The MPN domain of UPF0758 protein CT0611 from Chlorobaculum tepidum confronted an antibody with a chemically mixed site, where acidic and basic side chains lay among hydrophobic groups and exposed loop backbone. An Fv had to cover this surface while compensating the polar groups it shielded from water. All structures and outcomes described here came from computation, and no binding was measured.

Target sequence: KVKGARDVFEYMKGRIPDETKEHLFVLFLSTKNQILRHETITIGTLTASLIHPREIFKAAIRESAHSIILVHNHPSGDVQPSNADKQVTSILKKAGDLLQIELLDHVIVGNNDWFSFRDHALL

Starting Fv: VH: QVQLVQSGAEVKKPGASVKVSCKASGYTFDFYAMHWVRQAPGQGLEWMGRILLSDGTTKYAPRLQDRVTMTRDTSTSTVYMELSSLRSEDTAVYYCARSSSTSTLGYWGQGTTVTVSS VL: DVVMTQSPLSLPVTLGQPASISCKSSQSFLEDYFDDDVHWFQQRPGQSPRRLIYKVSHRDSGVPDRFSGSGSGTDFTLKISRVEAEDVGVYYCMQAHRLPYTFGQGTRLEIK

Numbering is sequential along each chain. Antibody residues carry the prefix VH or VL, and unprefixed residues belong to the target. Each design was made from, and compared with, the best so far, termed the incumbent.

The first design, VL K55H, replaced a CDR-L2 lysine that formed a salt bridge with D119. Predicted affinity was essentially unchanged, and the starting Fv remained the incumbent. Histidine only grazed D119, but new hydrogen bonds from VH R50 to the A121 backbone and from VH S54 to K86 may have compensated.

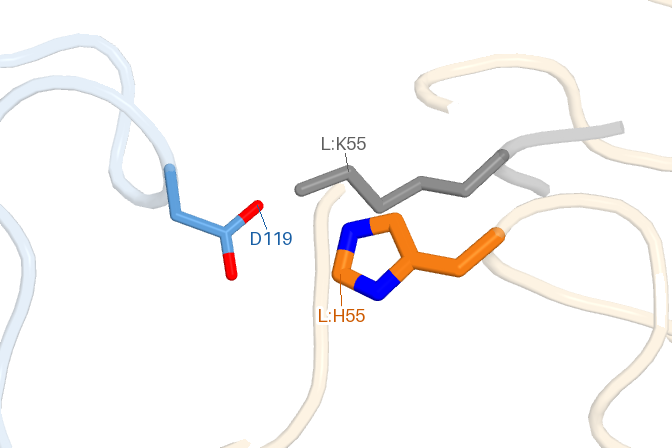
VL K55H beside D119, with the old side chain in gray, the new one in orange and target residues in blue. Only one of the repeated predictions is pictured each time, with dashes for its possible hydrogen bonds; the description keeps to bonds found in a majority of the models.

VH F31W, VL E31W and VL D35N together altered a CDR-H1 ring resting on P81 and F115, a CDR-L1 residue whose backbone bonded to N33, and a CDR-L1 salt bridge to K3. The combination probably diminished predicted binding and was set aside. No reliable pose emerged, and the effect could not be assigned to any one mutation.

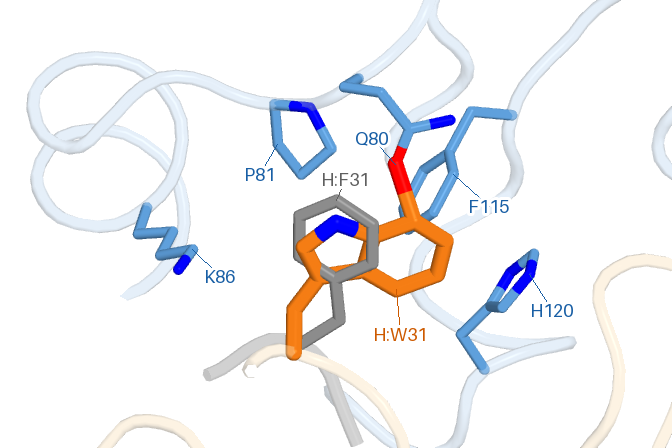
VH F31W with Q80, P81, K86, F115 and H120.

VL E31Q alone neutralized the glutamate whose backbone bonded to N33. This design ranked worse and could not be placed confidently on the target. Because glutamine is similar in size, the negative charge may have mattered near K1 and K32.

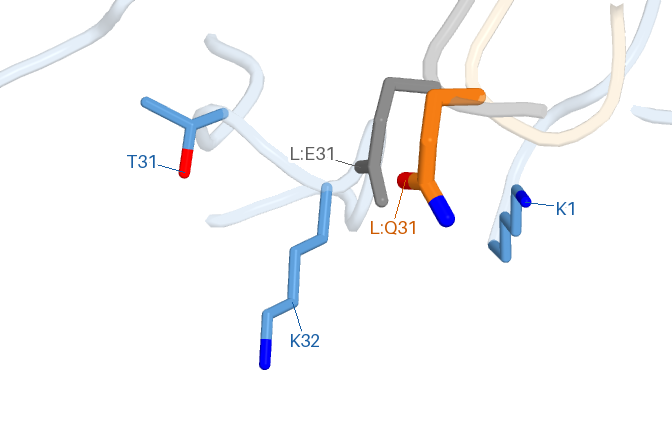
VL E31Q with K1, T31 and K32.

In CDR-L1, VL F34G removed a ring that lay against G4, R118 and D119. Predicted affinity increased, and the design became the incumbent. Glycine made a backbone-to-backbone hydrogen bond with K3, and the pose shifted to give salt bridges from VH D55 to K94 and from VH K59 to D97. Less bulk plausibly let the loop approach the target backbone.

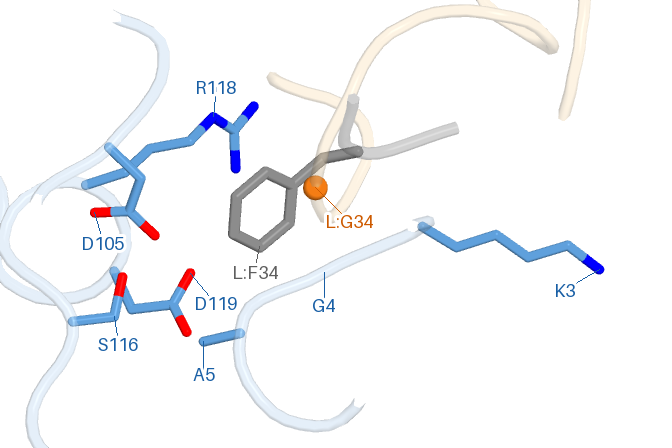
VL F34G with K3, G4, R118, D119 and nearby residues.

VL D37K reversed the charge of a CDR-L1 aspartate paired with R118. The mutation was computed to be favorable and was carried forward. Lysine packed against R118 despite their like charges, so local electrostatics did not explain the result. New contacts between VL D35 and D119 may have helped, although the salt bridges of VL K55 and VH K59 were lost.

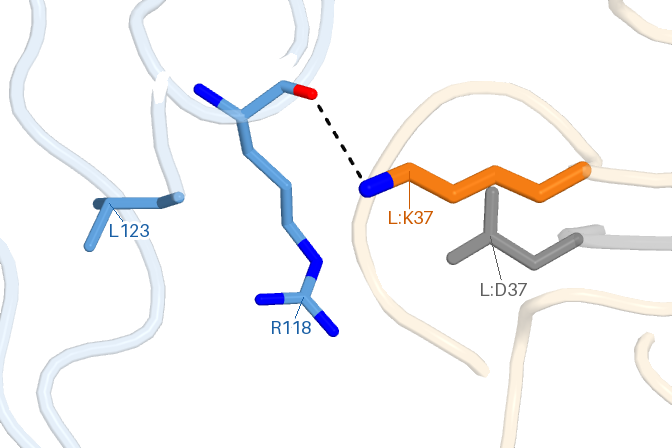
VL D37K with R118 and L123.

VH D55S changed a CDR-H2 aspartate that by then only brushed S90 and K94. Predicted affinity decreased sharply, and no dependable pose was obtained. Attraction to K94 may have contributed, but such slight contacts did not account for the size of the loss.

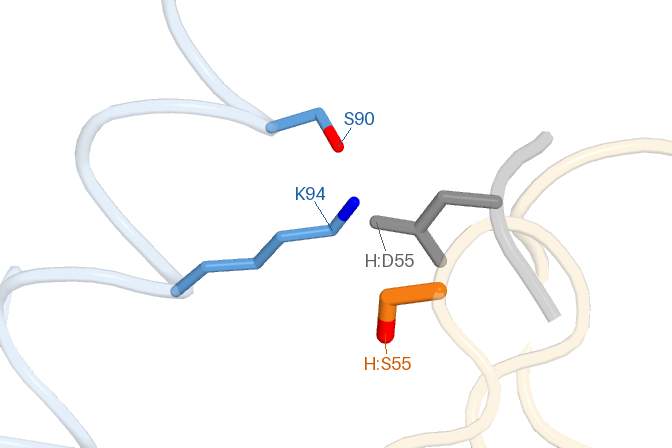
VH D55S with S90 and K94.

The next design combined VH F31N, VL G34S and VL K37D, at positions that respectively packed against K86 and Q87, bonded to the K3 backbone and leaned on R118. It ranked worse than the incumbent. In a shifted pose, VH N31 bonded to K86, VL S34 made little contact and VL D37 regained its salt bridge. Losing VH Y32 packing on A121 and L122, and a salt bridge between VL E31 and K1, may have outweighed those gains.

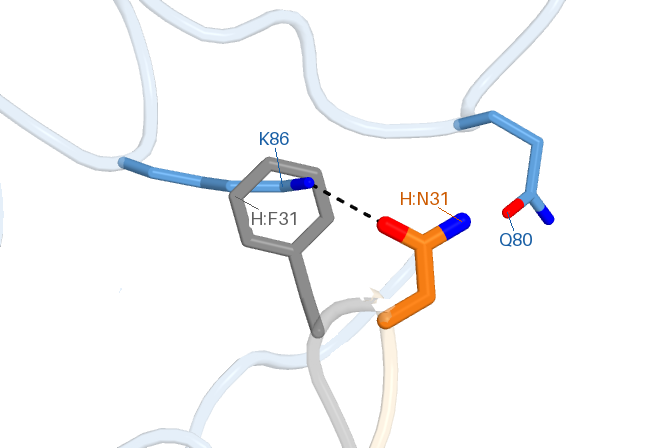
VH F31N with Q80 and K86, the old binder overlaid on the new pose.

VH F31N was then made alone, removing the ring from K86 and Q87. It was predicted to diminish binding. Asparagine scarcely reached K86 and L122, and the same VH Y32 and VL E31 contacts disappeared. In this setting, the amide apparently offered nothing to replace the lost packing.

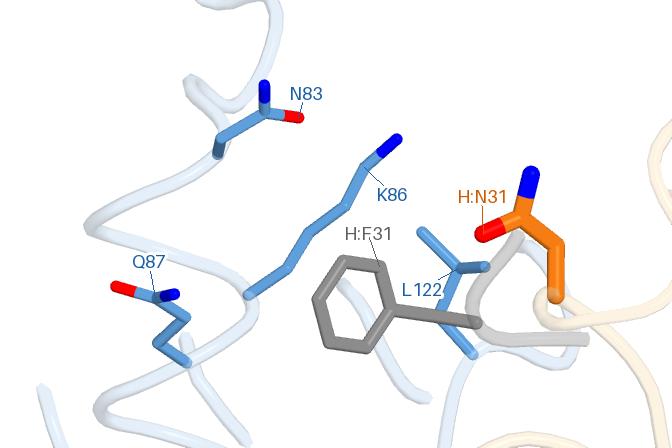
VH F31N with N83, K86, Q87 and L122.

VL G34I placed a branched side chain where glycine bonded to the K3 backbone. The design ranked far worse and yielded no trustworthy pose. Isoleucine probably crowded the loop or restricted its conformation.

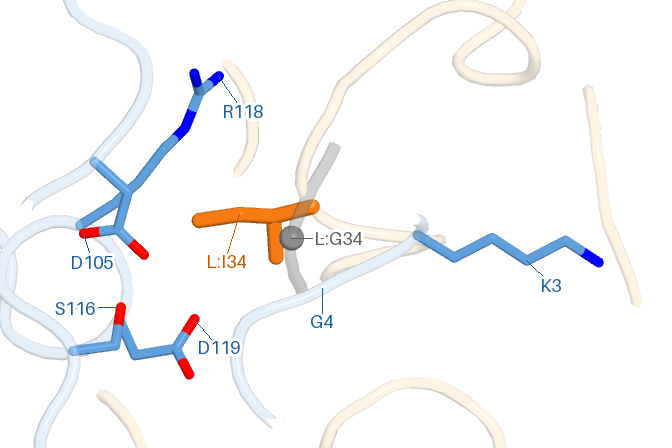
VL G34I with K3, G4, D105, S116, R118 and D119.

VL G34F returned the original ring to that same position beside K3. This was computed to be strongly unfavorable, again without a reliable pose. Both substitutions pointed to limited room for a large side chain.

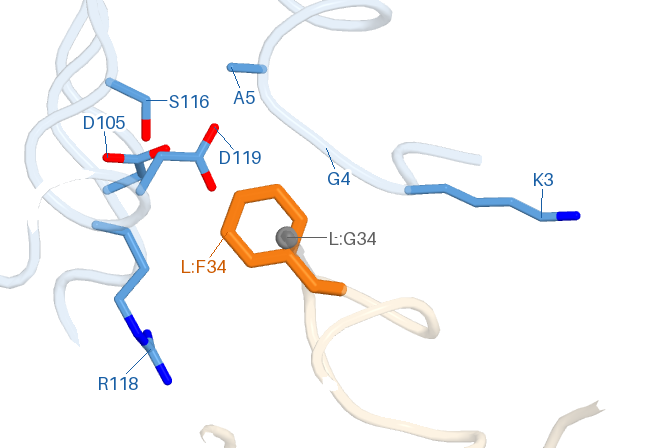
VL G34F with K3, G4, R118, D119 and nearby residues.

VH F31N, VH L52N and VH T102H spanned all three heavy-chain CDRs. The phenylalanine had rested on K86 and Q87, the leucine had no persistent partner, and the threonine had skimmed D119. Together they were predicted to boost binding, and all three entered the incumbent.

The pose shifted, and VH N31 hydrogen-bonded to Q80, K86 and the P81 backbone. VH H102 bonded to D113 and packed against W114, while VH N52 lightly touched A121 and L122. Nearby, VH D30 paired with K86, and VH Y32 engaged Q80 and F115. Since VH F31N alone had been unfavorable, its polar network probably depended on the accompanying mutations, whose separate contributions were not resolved.

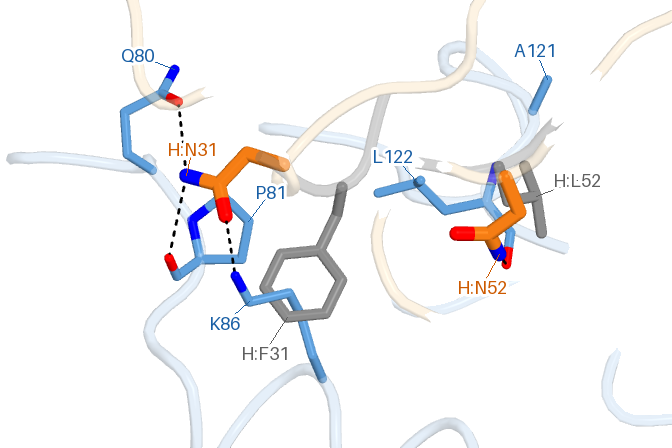
VH F31N and VH L52N with Q80, P81, K86, A121 and L122, the old binder overlaid on the new pose.

VH S103Y, VL D32Q and VL H58F replaced residues in marginal contact with D119, K3 and R6, respectively. A large decrease in predicted affinity followed. The tyrosine packed on and bonded to D119, and the other two residues remained peripheral. However, VH H102 lost both D113 and W114, suggesting that the new CDR-H3 contact came at the expense of more useful ones.

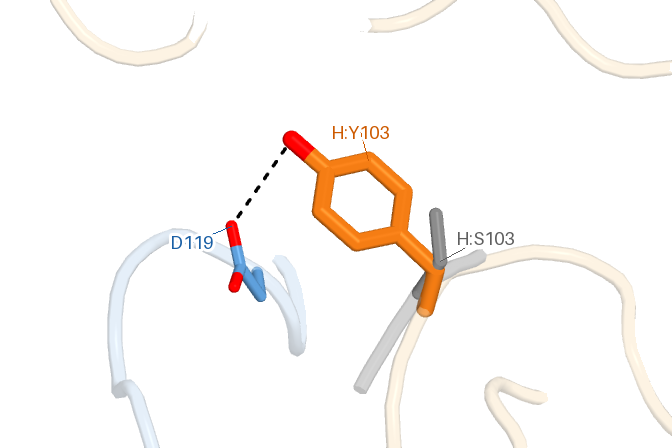
VH S103Y with D119.

VH Y32H, VH N52G and VH H102L were also introduced together. The tyrosine had engaged Q80, F115 and H120, the asparagine had grazed A121 and L122, and the histidine had held D113 and W114. This design ranked far worse. The pose moved, leaving VH H32 on L122, VH G52 without a steady partner and VH L102 barely reaching D119. VH N31 lost its bonds to Q80 and P81, consistent with an interdependent heavy-chain network.

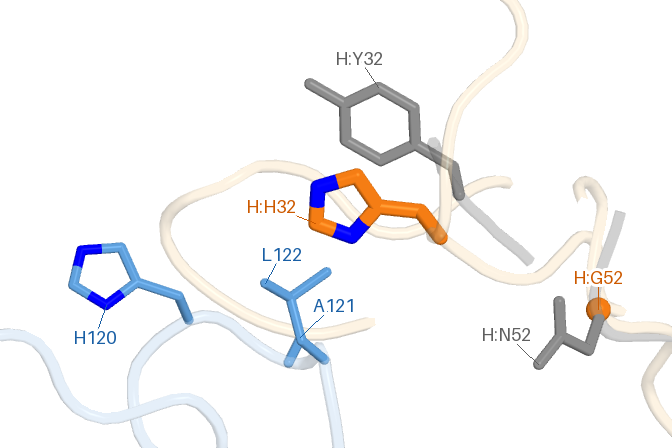
VH Y32H and VH N52G with H120, A121 and L122, the old binder overlaid on the new pose.

VH A33W enlarged a CDR-H1 alanine seated against A121. It was computed to be unfavorable. Tryptophan made only slight contact with A121 and L122, and a pose shift broke the VH D30 salt bridge and the VH N31 bonds to Q80 and P81. The indole was probably too large for this spot.

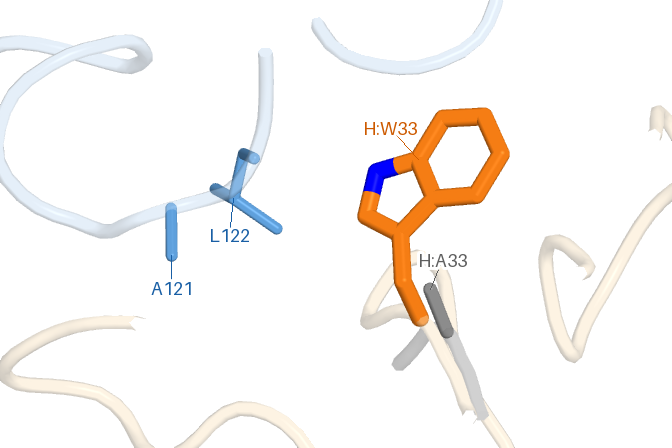
VH A33W with A121 and L122, the old binder overlaid on the new pose.

In CDR-L2, VL H58Q exchanged a histidine at the fringe of R6. The ranking hardly moved, so the incumbent stood. Glutamine touched R6 just as lightly, as might be expected at a peripheral position.

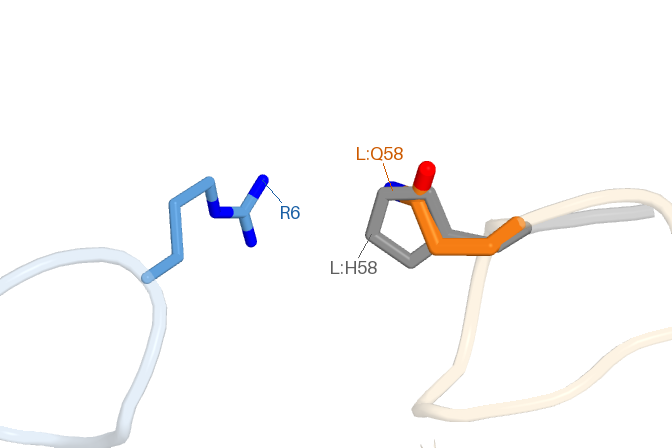
VL H58Q with R6.

VH D30K reversed the CDR-H1 charge that paired with K86. The mutation was computed to be neutral and was not retained. VH K30 bonded to K86 through its backbone, and VH R50 gained a bond to the A121 backbone. The salt bridge thus appeared replaceable.

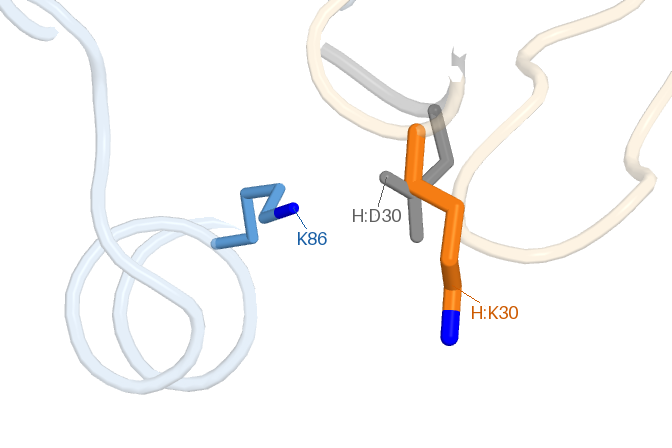
VH D30K with K86.

VL G34S added a small polar side chain at the glycine bonded to K3. Predicted affinity increased, making this the incumbent. Serine itself only brushed K3 and G4, but neighboring VL Y33 gained a backbone-to-backbone bond with G4 as the VL D35 backbone released K3. Serine may have adjusted the loop without the crowding attributed to isoleucine and phenylalanine. Its earlier appearance alongside two other mutations had not isolated its effect.

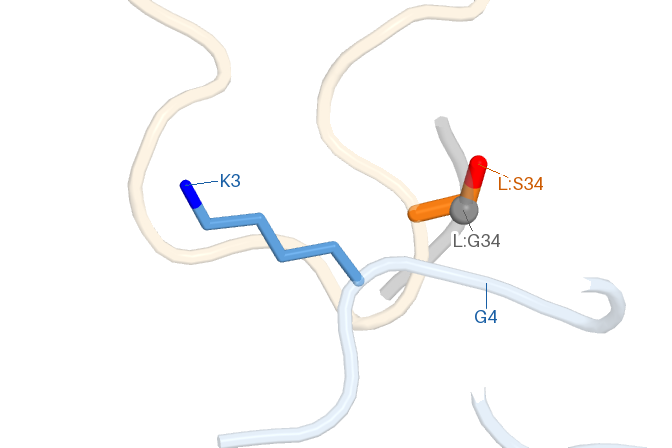
VL G34S with K3 and G4.

VL Y33Q replaced a CDR-L1 tyrosine that packed against V2, G4, I69, L104, D105 and R118 and hydrogen-bonded to G4, A5 and D105. Predicted binding was about the same, and the tyrosine was kept. Glutamine bonded instead to the T31 backbone and to N33, while VH Y27 picked up Q80. These alternatives may have offset the loss of a seemingly central residue.

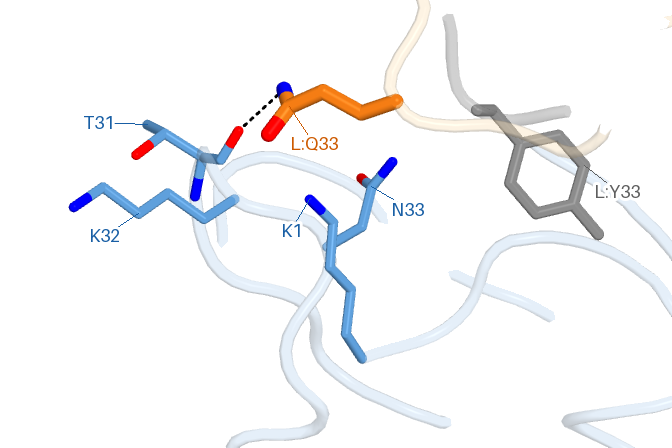
VL Y33Q with K1, T31, K32 and N33, the old binder overlaid on the new pose.

VH N31Y substituted an aromatic ring for the amide bonded to Q80, P81 and K86. It was predicted to diminish binding greatly. Tyrosine kept the bonds to Q80 and P81 and packed on all three residues, but no longer hydrogen-bonded to K86, and VH Y32 lost Q80 and F115. Although phenylalanine had outranked asparagine in an earlier pose, a ring in this arrangement apparently displaced its neighbor.

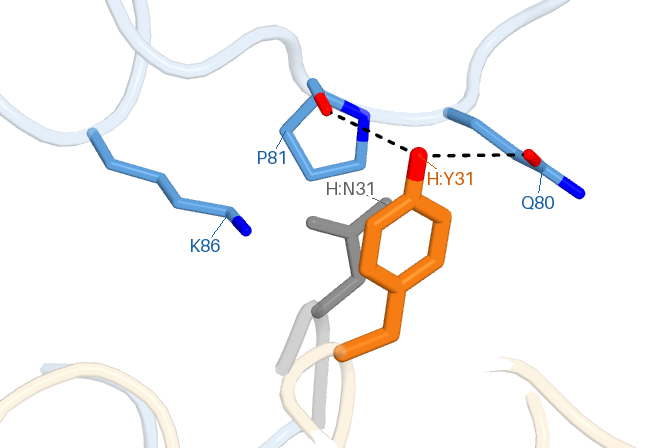
VH N31Y with Q80, P81 and K86.

The best design overall differed from the start by VH F31N, VH L52N, VH T102H, VL F34S and VL D37K. It ranked far better than the starting Fv, and its interface was predicted with confidence.

Final Fv: VH: QVQLVQSGAEVKKPGASVKVSCKASGYTFDNYAMHWVRQAPGQGLEWMGRINLSDGTTKYAPRLQDRVTMTRDTSTSTVYMELSSLRSEDTAVYYCARSSSHSTLGYWGQGTTVTVSS VL: DVVMTQSPLSLPVTLGQPASISCKSSQSFLEDYSDDKVHWFQQRPGQSPRRLIYKVSHRDSGVPDRFSGSGSGTDFTLKISRVEAEDVGVYYCMQAHRLPYTFGQGTRLEIK

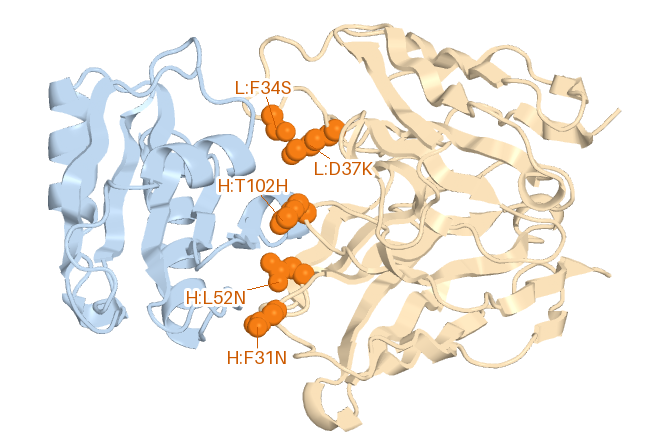
The final complex, with the target in pale blue, the binder in pale orange and side chains differing from the start as orange spheres.

The predictions favored a heavy-chain network of closely fitted polar and aromatic side chains. VH N31 supplied an amide for Q80, P81 and K86, VH Y32 linked Q80 with F115 and H120, and VH H102 engaged D113 and W114. These appeared to work as a set, supported by a small VH A33 against A121, VH N52 on L122 and VH S99 on H120. In the light chain, the predictions favored a small residue at VL 34, with serine best in the final setting, and lysine at VL 37. Acidic residues were preferred at VH 55 and VL 31 when tested in earlier poses, although neither featured among the final contacts.

The changes to avoid were bulk at VL 34 or VH 33, tyrosine at VH 31 once the polar network had formed, and combinations that removed the CDR-H3 contacts with D113 and W114. Conspicuous contacts were not always required, since VL Y33, VL K55 and VH D30 each tolerated a substitution. Predicted affinity seemed to depend on whether a side chain left its neighbors well placed, as much as on what it touched itself.